Fitting an antibody to a DUF2442 protein

The surface this antibody Fv covers, on a DUF2442 domain-containing protein from Haloarculaceae, combines arginine-rich strands, an acidic loop and a patch around a tryptophan. Every structure and outcome here comes from computation, with nothing measured.

Target: MRNRLDKEPGCHDVRVRPSRARPRSILARVTPSEFLGQGYAIDEATLTVRFSYPNAVDYEYYVIEWSEEERDLGIGWHQDEDHPDLGECHFQIDHAGQTVDRRSATFLNDHPLEVLETRLDQLRAVLPRIEWAEGAPTVPDDGLPPSE

Starting antibody: VH: QVQLQQSDAELVKPGASVKISCKASGYDFTVSPMHWAKQKPEQGLEWIGYILALVGLIKYNEKFKGKATLTADKSSSTAYMQLNSLTSEDSAVYFCKRAGLRHWGQGTTLTVSS VL: DIQMTQSPASLSVSVGETVTITCRASENILFKLAWYQQKQGKSPQLLVYAAVFSADGVPSRFSGSGSGTQYSLKINSLQSEDFGSYYCQHTLTAPYTFGGGTRLEIK

Computed backbone of the complex, before any changes:
Amino acid sequence: MRNRLDKEPGCHDVRVRPSRARPRSILARVTPSEFLGQGYAIDEATLTVRFSYPNAVDYEYYVIEWSEEERDLGIGWHQDEDHPDLGECHFQIDHAGQTVDRRSATFLNDHPLEVLETRLDQLRAVLPRIEWAEGAPTVPDDGLPPSE
Amino acid sequence: QVQLQQSDAELVKPGASVKISCKASGYDFTVSPMHWAKQKPEQGLEWIGYILALVGLIKYNEKFKGKATLTADKSSSTAYMQLNSLTSEDSAVYFCKRAGLRHWGQGTTLTVSS
Amino acid sequence: DIQMTQSPASLSVSVGETVTITCRASENILFKLAWYQQKQGKSPQLLVYAAVFSADGVPSRFSGSGSGTQYSLKINSLQSEDFGSYYCQHTLTAPYTFGGGTRLEIK
């Protein structure tokens, strides 16, 4: 996980918490234009990656979230049981402390590195398509990866 | 460069109202919430609320509902906080602050005195 | 509402010492925490955002750590310009409550 983010274009200052021996959360500072390979509205973001392991064998839950402090924006995927009407995984946009979009997303039961690769690719597809014109930040339906 | 310029200090009588302004520049005012905080002498900071000018979304700390009214003018990139029915408990420094970032206004001192 | 409990309320320390200030949130705030320094008569200044990243221009002797509900600000090798008040604030969801503050005085 940490080594993968160290190699990601635009990711730097990668932090592991609580420790490298117990890596439950990984945070990185991101330069969006380098991560995306194109211009972007802000010049710094934070990527948070957390896998929860309720037993020694498998992860059960994860969060992979892009955060922009300057706009109070969060975008990411949550694999949990908190929204049963959306299934076990959902895509979420938070703005100004409000969840402004929450949609079902494909449940991924792969190795954590493959989950990370998939969600990073989807994040690169979503971020350039955020629209601000008529209210809360939105991503058009045709801008999201398929839920399957 | 981001700047937040607040209106000057106010000296007012109990029972009056006051309107404090915060003019923003150097960023898109409409998509970044503007927060307000209160600080009495030798007391900590209290979060009052925010306004998101893009859609007119306002959140208040319940403690300040009825006391504070937040508004914004998108065309001038200016946020306002009106404080009503002033008492000596309202004497404080009031700050505006851009969401989640290092940018604070310089503070507006309000003194409520007979 | 998320409550922030900051400790200690005050400290009297000498230049060169190491100081740790803690904030405890009533629930998981997912690293959405800022630390501020405030000098007498001035606006607060951001030291740390996202719990662990130092703001630009902040001396390296300041560092943020923690996860979940417990977070800390550490000041190594305290300098005379470091006295003042320190506040945490969670940035997860409204109300964005502050910690009660820590007054740092030079002994």

Numbering runs sequentially along each chain, without antibody conventions. Antibody residues are marked heavy-chain or light-chain, and the residues they contact are the target's. Each mutant is made from, and compared with, the best design so far, called the parent.

1. Heavy-chain L54P joins light-chain F53Y, T93I and Y96F. Heavy-chain L54 rests on G135. Light-chain F53 lies across D13, R15 and L27 to R29, while light-chain T93 and Y96 hydrogen-bond to the G97 backbone, the latter also to D72. The mutant is predicted to bind worse. The proline shifts to E134 and the new tyrosine adds backbone hydrogen bonds, but the G97 and D72 bonds vanish, a loss that may outweigh the gains.

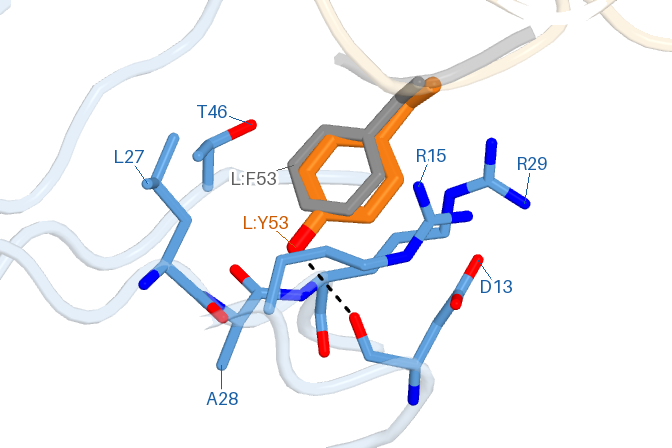
Light-chain F53Y near D13, R15 and L27 to R29, with the old side chain gray, the new one orange and target residues blue. Only one of the repeated predictions is pictured each time, with dashes for its possible hydrogen bonds; the text counts only contacts that most of the models share.

2. Heavy-chain P33V replaces a proline that sits against D72 and A96, and light-chain T91S changes a residue with no lasting contact. By the model, this pair is more likely to bind, and it becomes the parent. The valine meets R71 and makes a backbone hydrogen bond with E70, while the serine only brushes E69. Proline lacks a backbone NH, so supplying one plausibly helps, although the edits are not tested separately.

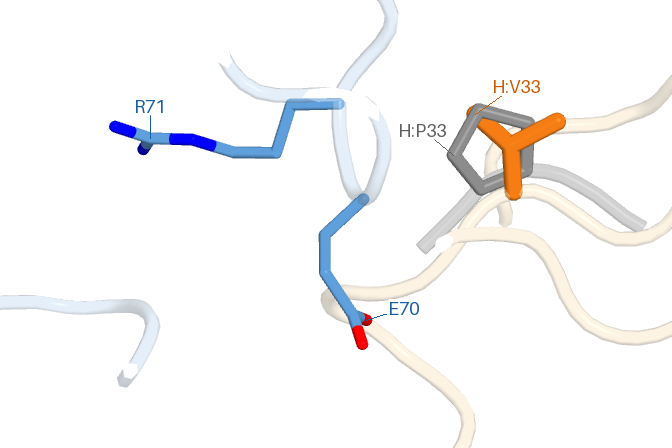
Heavy-chain P33V beside E70 and R71, with the old binder laid onto the new pose.

3. Heavy-chain Y50H, K59Y and A99K come with light-chain F53Y. The heavy-chain tyrosine hydrogen-bonds to D72, the lysine touches A96 and the alanine E70, while the light-chain phenylalanine covers the strands around L27. Predicted binding is far worse. The model cannot place the antibody reliably, so no contacts explain the drop, though the shorter histidine might fail to reach D72.

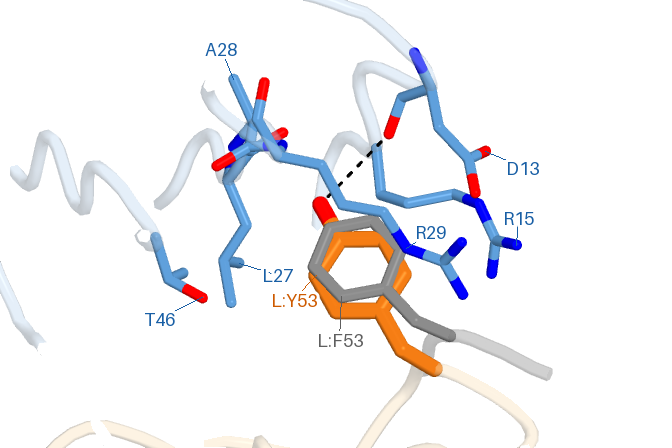
Light-chain F53Y with D13, R15 and L27 to R29.

4. The edits are heavy-chain V31L and G100D, whose old residues graze the loop around E70, and light-chain V52I and L92E. Light-chain V52 lies against R15 and R17, and light-chain L92 skims G97. This mutant is much less likely to bind, by the model. The isoleucine adds contact with L27, but the aspartate finds no partner and light-chain K32 loses its hydrogen bond to S67. Adding negative charge near E69 and E70 may be the problem.

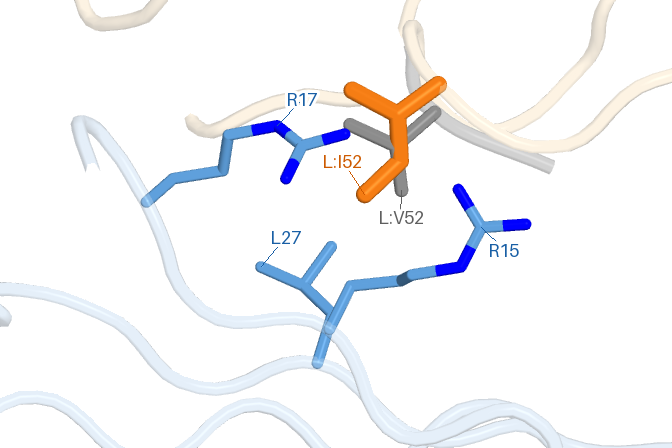
Light-chain V52I beside R15, R17 and L27.

5. Heavy-chain V55H, L57Q and A99K accompany light-chain F53H. The heavy-chain valine touches G135, the leucine H95 and G135, and the alanine E70; the light-chain ring spans D13, R15 and L27 to R29. The model predicts far worse binding and settles on no convincing arrangement. Heavy-chain A99K features in mutant 3 too, so perhaps lysine is too long here despite the acidic neighbours, but both mutants also alter light-chain F53.

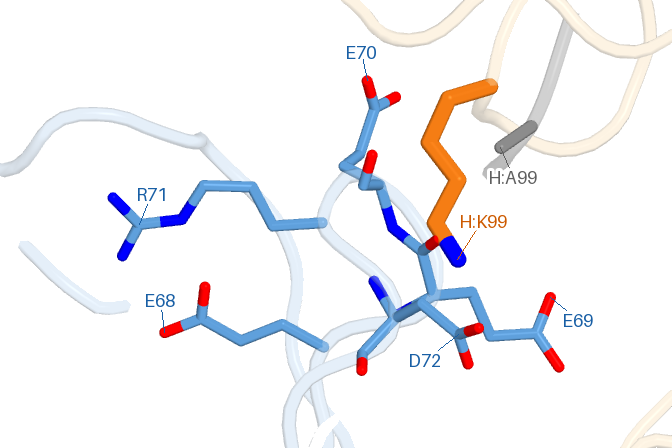
Heavy-chain A99K near E68 to D72, with the mutant laid onto the earlier design's pose.

6. Heavy-chain L57H, at the contact with H95 and G135, is combined with light-chain F31N, K32S and V52L. Light-chain F31 covers R17, S25 and L27, light-chain K32 pairs with E65 and S67, and light-chain V52 meets R15 and R17. Binding becomes much less likely, by the model. There is no trustworthy structure to inspect, but giving up an aromatic contact and a salt bridge together could be costly.

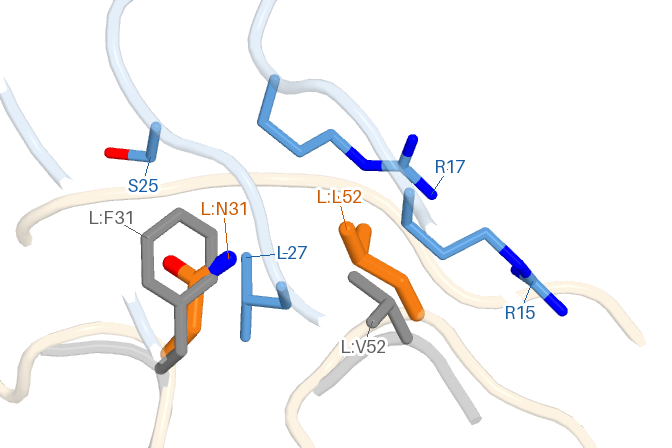
Light-chain F31N and V52L near R15, R17, S25 and L27, with the mutant laid onto the earlier design's pose.

7. Light-chain F31L and F53I change the rings lying on the strands around L27, while heavy-chain A99G and G100A change small residues beside E70. The result is predicted to bind far worse, and its docking is uncertain. Both light-chain replacements remain hydrophobic, which hints that this surface needs the breadth of a flat ring, though the heavy-chain edits could also reshape their loop.

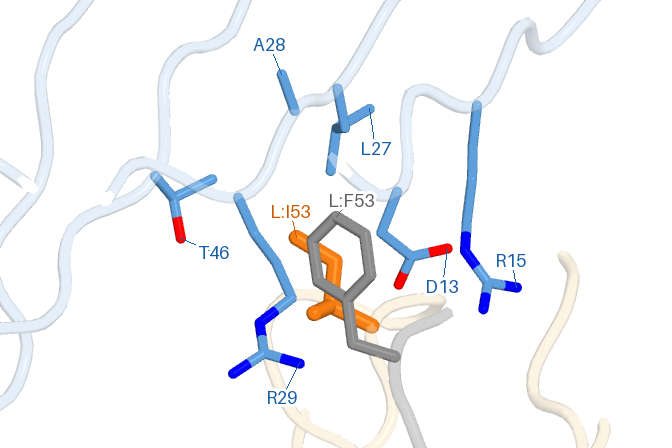
Light-chain F53I with D13, R15 and L27 to R29.

8. Heavy-chain S32K and V55I arrive with light-chain L30Y and L92D. The serine hydrogen-bonds to E70 and the valine touches G135; light-chain L30 has no regular partner, and light-chain L92 skims G97. This mutant is predicted to bind better and takes over as parent. The lysine forms salt bridges with D43 and E70, the isoleucine reaches W132 and A133, and the tyrosine leans on R50, while the aspartate remains marginal. Charge pairing and broader packing could each contribute.

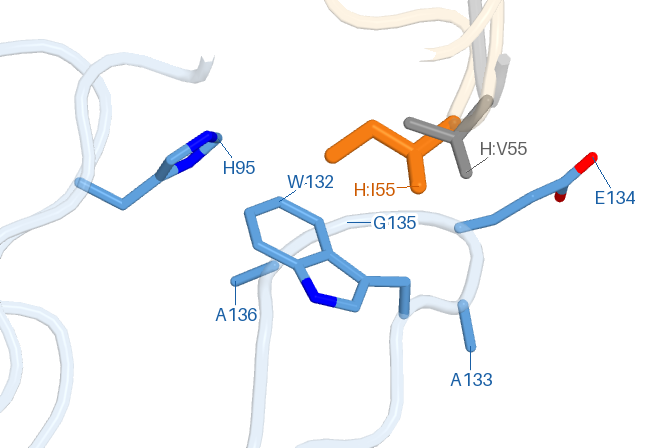
Heavy-chain V55I beside W132, A133 and G135.

9. Heavy-chain L54F enlarges a residue now resting on W132, and light-chain S54K alters one that brushes R29. By the model, the mutant is far less likely to bind. With no dependable pose, the cause is open: the ring may crowd W132, or the lysine may repel R29.

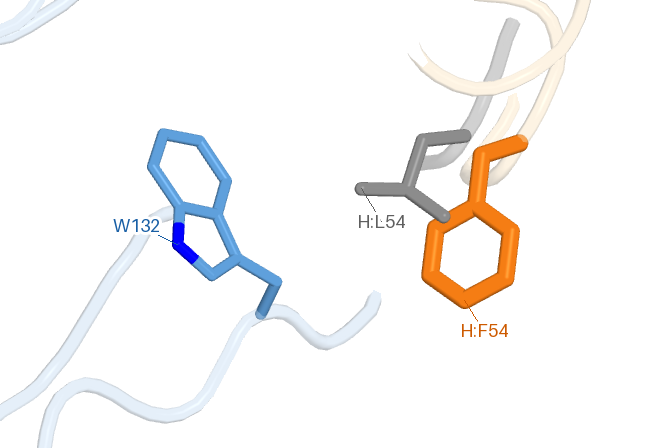
Heavy-chain L54F beside W132, with the mutant laid onto the earlier design's pose.

10. Heavy-chain V31S, at a light contact with I42, E70 and R71, joins light-chain K32H, V52E and D56E. The old light-chain residues respectively pair with E65, lie against R15, R17 and L27, and pair with R29. Predicted binding falls sharply. Light-chain E52 gains salt bridges to R15 and R17, but those to E65 and R29 disappear, as do those of heavy-chain K32. The new charge pairs apparently cannot make up for the wider disruption.

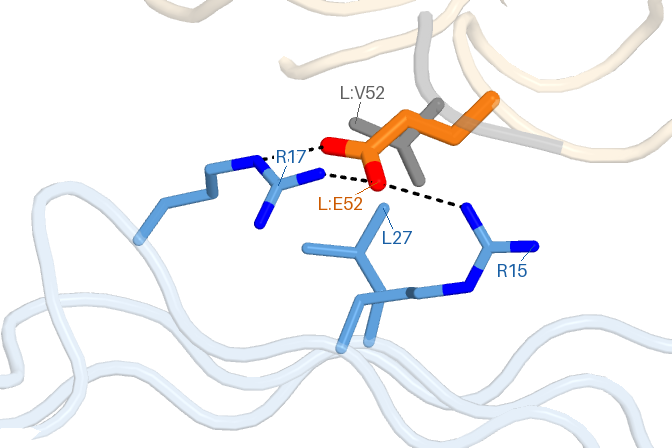
Light-chain V52E with R15, R17 and L27.

11. Heavy-chain L52E changes a residue just short of R71, H95 and W132. Light-chain Y30K, F31V and Y96R change rings that contact R50, the strands around L27, and D72 and G97, respectively. The model rates binding as much less likely and offers no reliable complex. Removing so much aromatic surface is a plausible cause, though no single edit can be blamed.

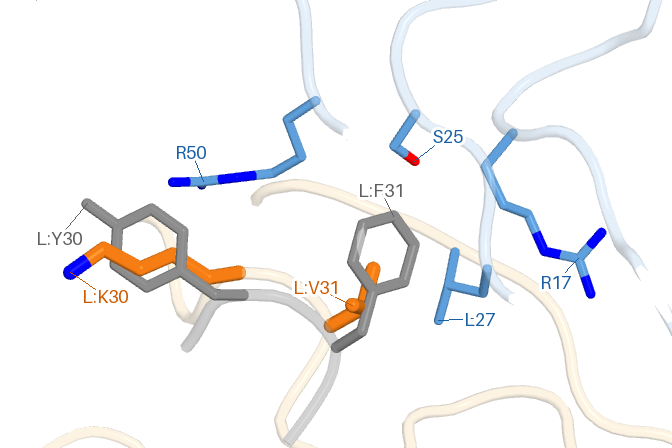
Light-chain F31V and Y30K near R17, S25, L27 and R50.

12. Light-chain T93Y and Y96F are paired. The threonine now only grazes G97, while the tyrosine hydrogen-bonds to D72 and the G97 backbone. This mutant is predicted to bind far worse. The new tyrosine adds little, and the phenylalanine loses both hydrogen bonds and most contact with D72. Together with mutant 1, this suggests the hydroxyl matters, although both mutants also edit light-chain T93.

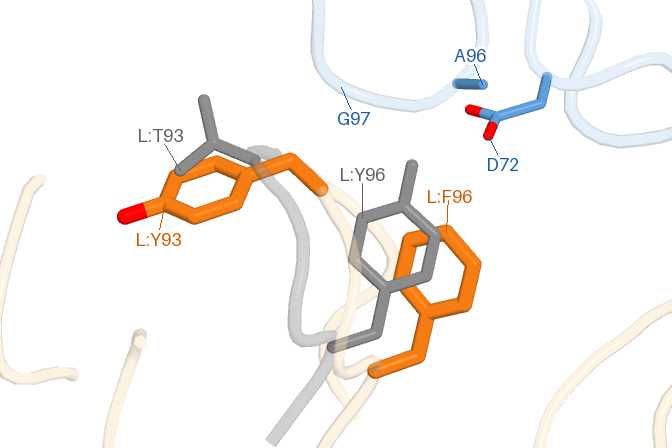
Light-chain Y96F and T93Y beside D72, A96 and G97.

13. Heavy-chain I55W and L57M replace an isoleucine set against W132 and A133 and a leucine lightly touching H95, A96 and G135. The prediction is for much worse binding. The methionine settles against H95 and G135 and the tryptophan meets W132, but heavy-chain L54 loses W132 and heavy-chain K32 its bridge to D43. The bulky tryptophan may be displacing its neighbours.

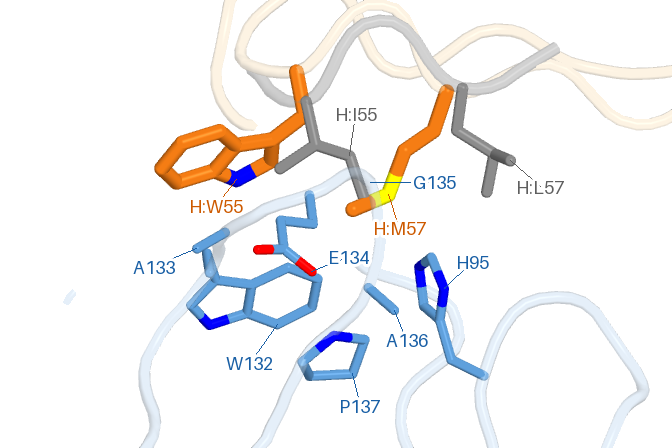
Heavy-chain I55W and L57M near H95 and W132 to P137.

14. Heavy-chain L52F and light-chain A94P both alter faint contacts, the leucine's with R71, H95 and W132 and the alanine's with G97. The mutant is more likely to bind, by the model, and is the new parent. The phenylalanine presses against the residues the leucine only approached, and the proline meets A96. Either may help by filling a gap. Light-chain Y96 loses its bond to G97, suggesting that its bond to D72 matters more.

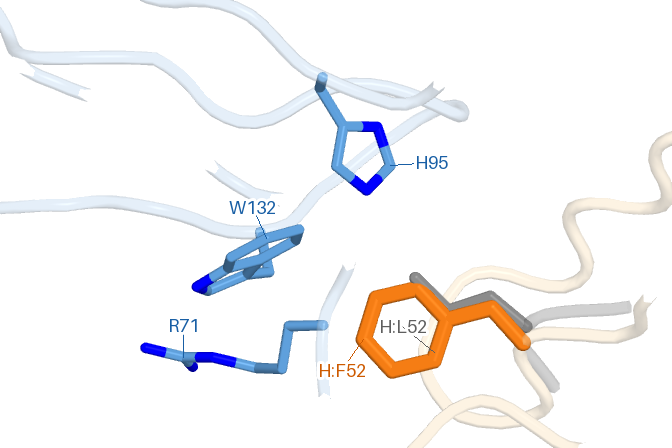
Heavy-chain L52F among R71, H95 and W132.

15. Heavy-chain V31A and L57F come with light-chain Y30D and D92L. The tyrosine leans on R50; the valine, leucine and aspartate have only glancing contacts, around E70, H95 and G97 respectively. Predicted binding is about the same, so the parent stays. The phenylalanine covers H95, A96 and G135, but heavy-chain F52 loses H95. Light-chain D30 forms a salt bridge with R50 while sitting near the like-charged E65. Gains and losses may cancel.

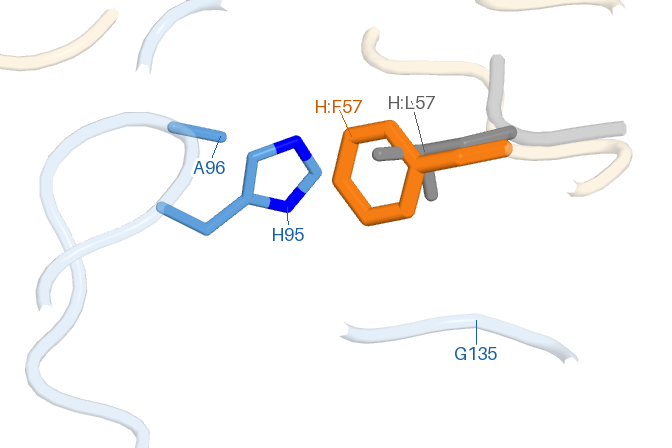
Heavy-chain L57F against H95, A96 and G135.

16. Heavy-chain K32I replaces the lysine that touches I42 and bridges D43 and E70, and heavy-chain A53P changes a residue with no stable contact. By the model, the mutant is about as likely to bind, and the parent is kept. The isoleucine still touches E70, and the proline finds no partner. The lysine's salt bridges therefore seem dispensable, perhaps because water competes for such charges.

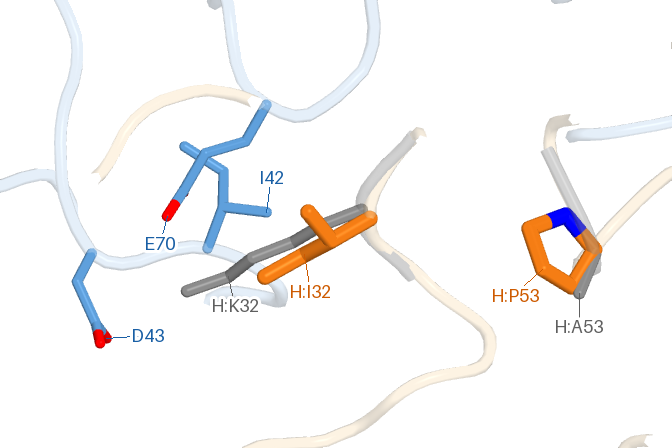
Heavy-chain K32I and A53P, with I42, D43 and E70.

17. Heavy-chain L101G edits a residue with no consistent contact, and light-chain T93I one that skims G97. The model sees essentially no change in binding, leaving the parent in place. Neither new residue engages further, although heavy-chain R102 gains a salt bridge to E44 and light-chain S91 a hydrogen bond to E69. The tolerated isoleucine shifts suspicion in mutant 1 toward its other edits.

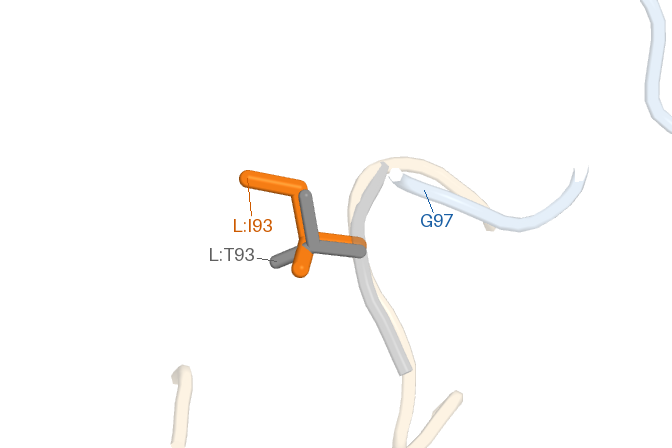
Light-chain T93I next to G97.

The best design is mutant 14, predicted to bind far better than the start, with a confidently modelled interface. It carries heavy-chain S32K, P33V, L52F and V55I, and light-chain L30Y, T91S, L92D and A94P.

Final antibody: VH: QVQLQQSDAELVKPGASVKISCKASGYDFTVKVMHWAKQKPEQGLEWIGYIFALIGLIKYNEKFKGKATLTADKSSSTAYMQLNSLTSEDSAVYFCKRAGLRHWGQGTTLTVSS VL: DIQMTQSPASLSVSVGETVTITCRASENIYFKLAWYQQKQGKSPQLLVYAAVFSADGVPSRFSGSGSGTQYSLKINSLQSEDFGSYYCQHSDTPPYTFGGGTRLEIK

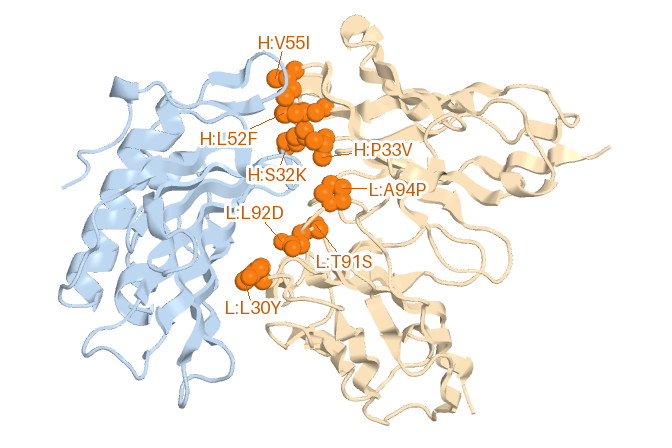
The final complex, with the target pale blue, the binder pale orange and side chains that differ from the start as orange spheres.

What does this target want? Since the edits come in groups, each preference is an inference. On the strands bearing R15, R17, L27 and R29, the predictions favor phenylalanines at light-chain 31 and 53, valine at light-chain 52 and aspartate at light-chain 56. Around the acidic loop, they favor tyrosines at heavy-chain 50 and light-chain 96 to hydrogen-bond with D72, a free backbone NH at heavy-chain 33 for E70, and heavy-chain R98 paired with E70. Around W132, they favor a ring at heavy-chain 52, flanked by leucine at heavy-chain 54 and isoleucine at heavy-chain 55.

Heavy-chain 32 and light-chain 30 and 92 appear more flexible. The predictions argue against replacing the light-chain phenylalanines, removing the hydroxyls that reach D72, placing lysine at heavy-chain 99 or aspartate at heavy-chain 100, and crowding W132 with large rings at heavy-chain 54 or 55.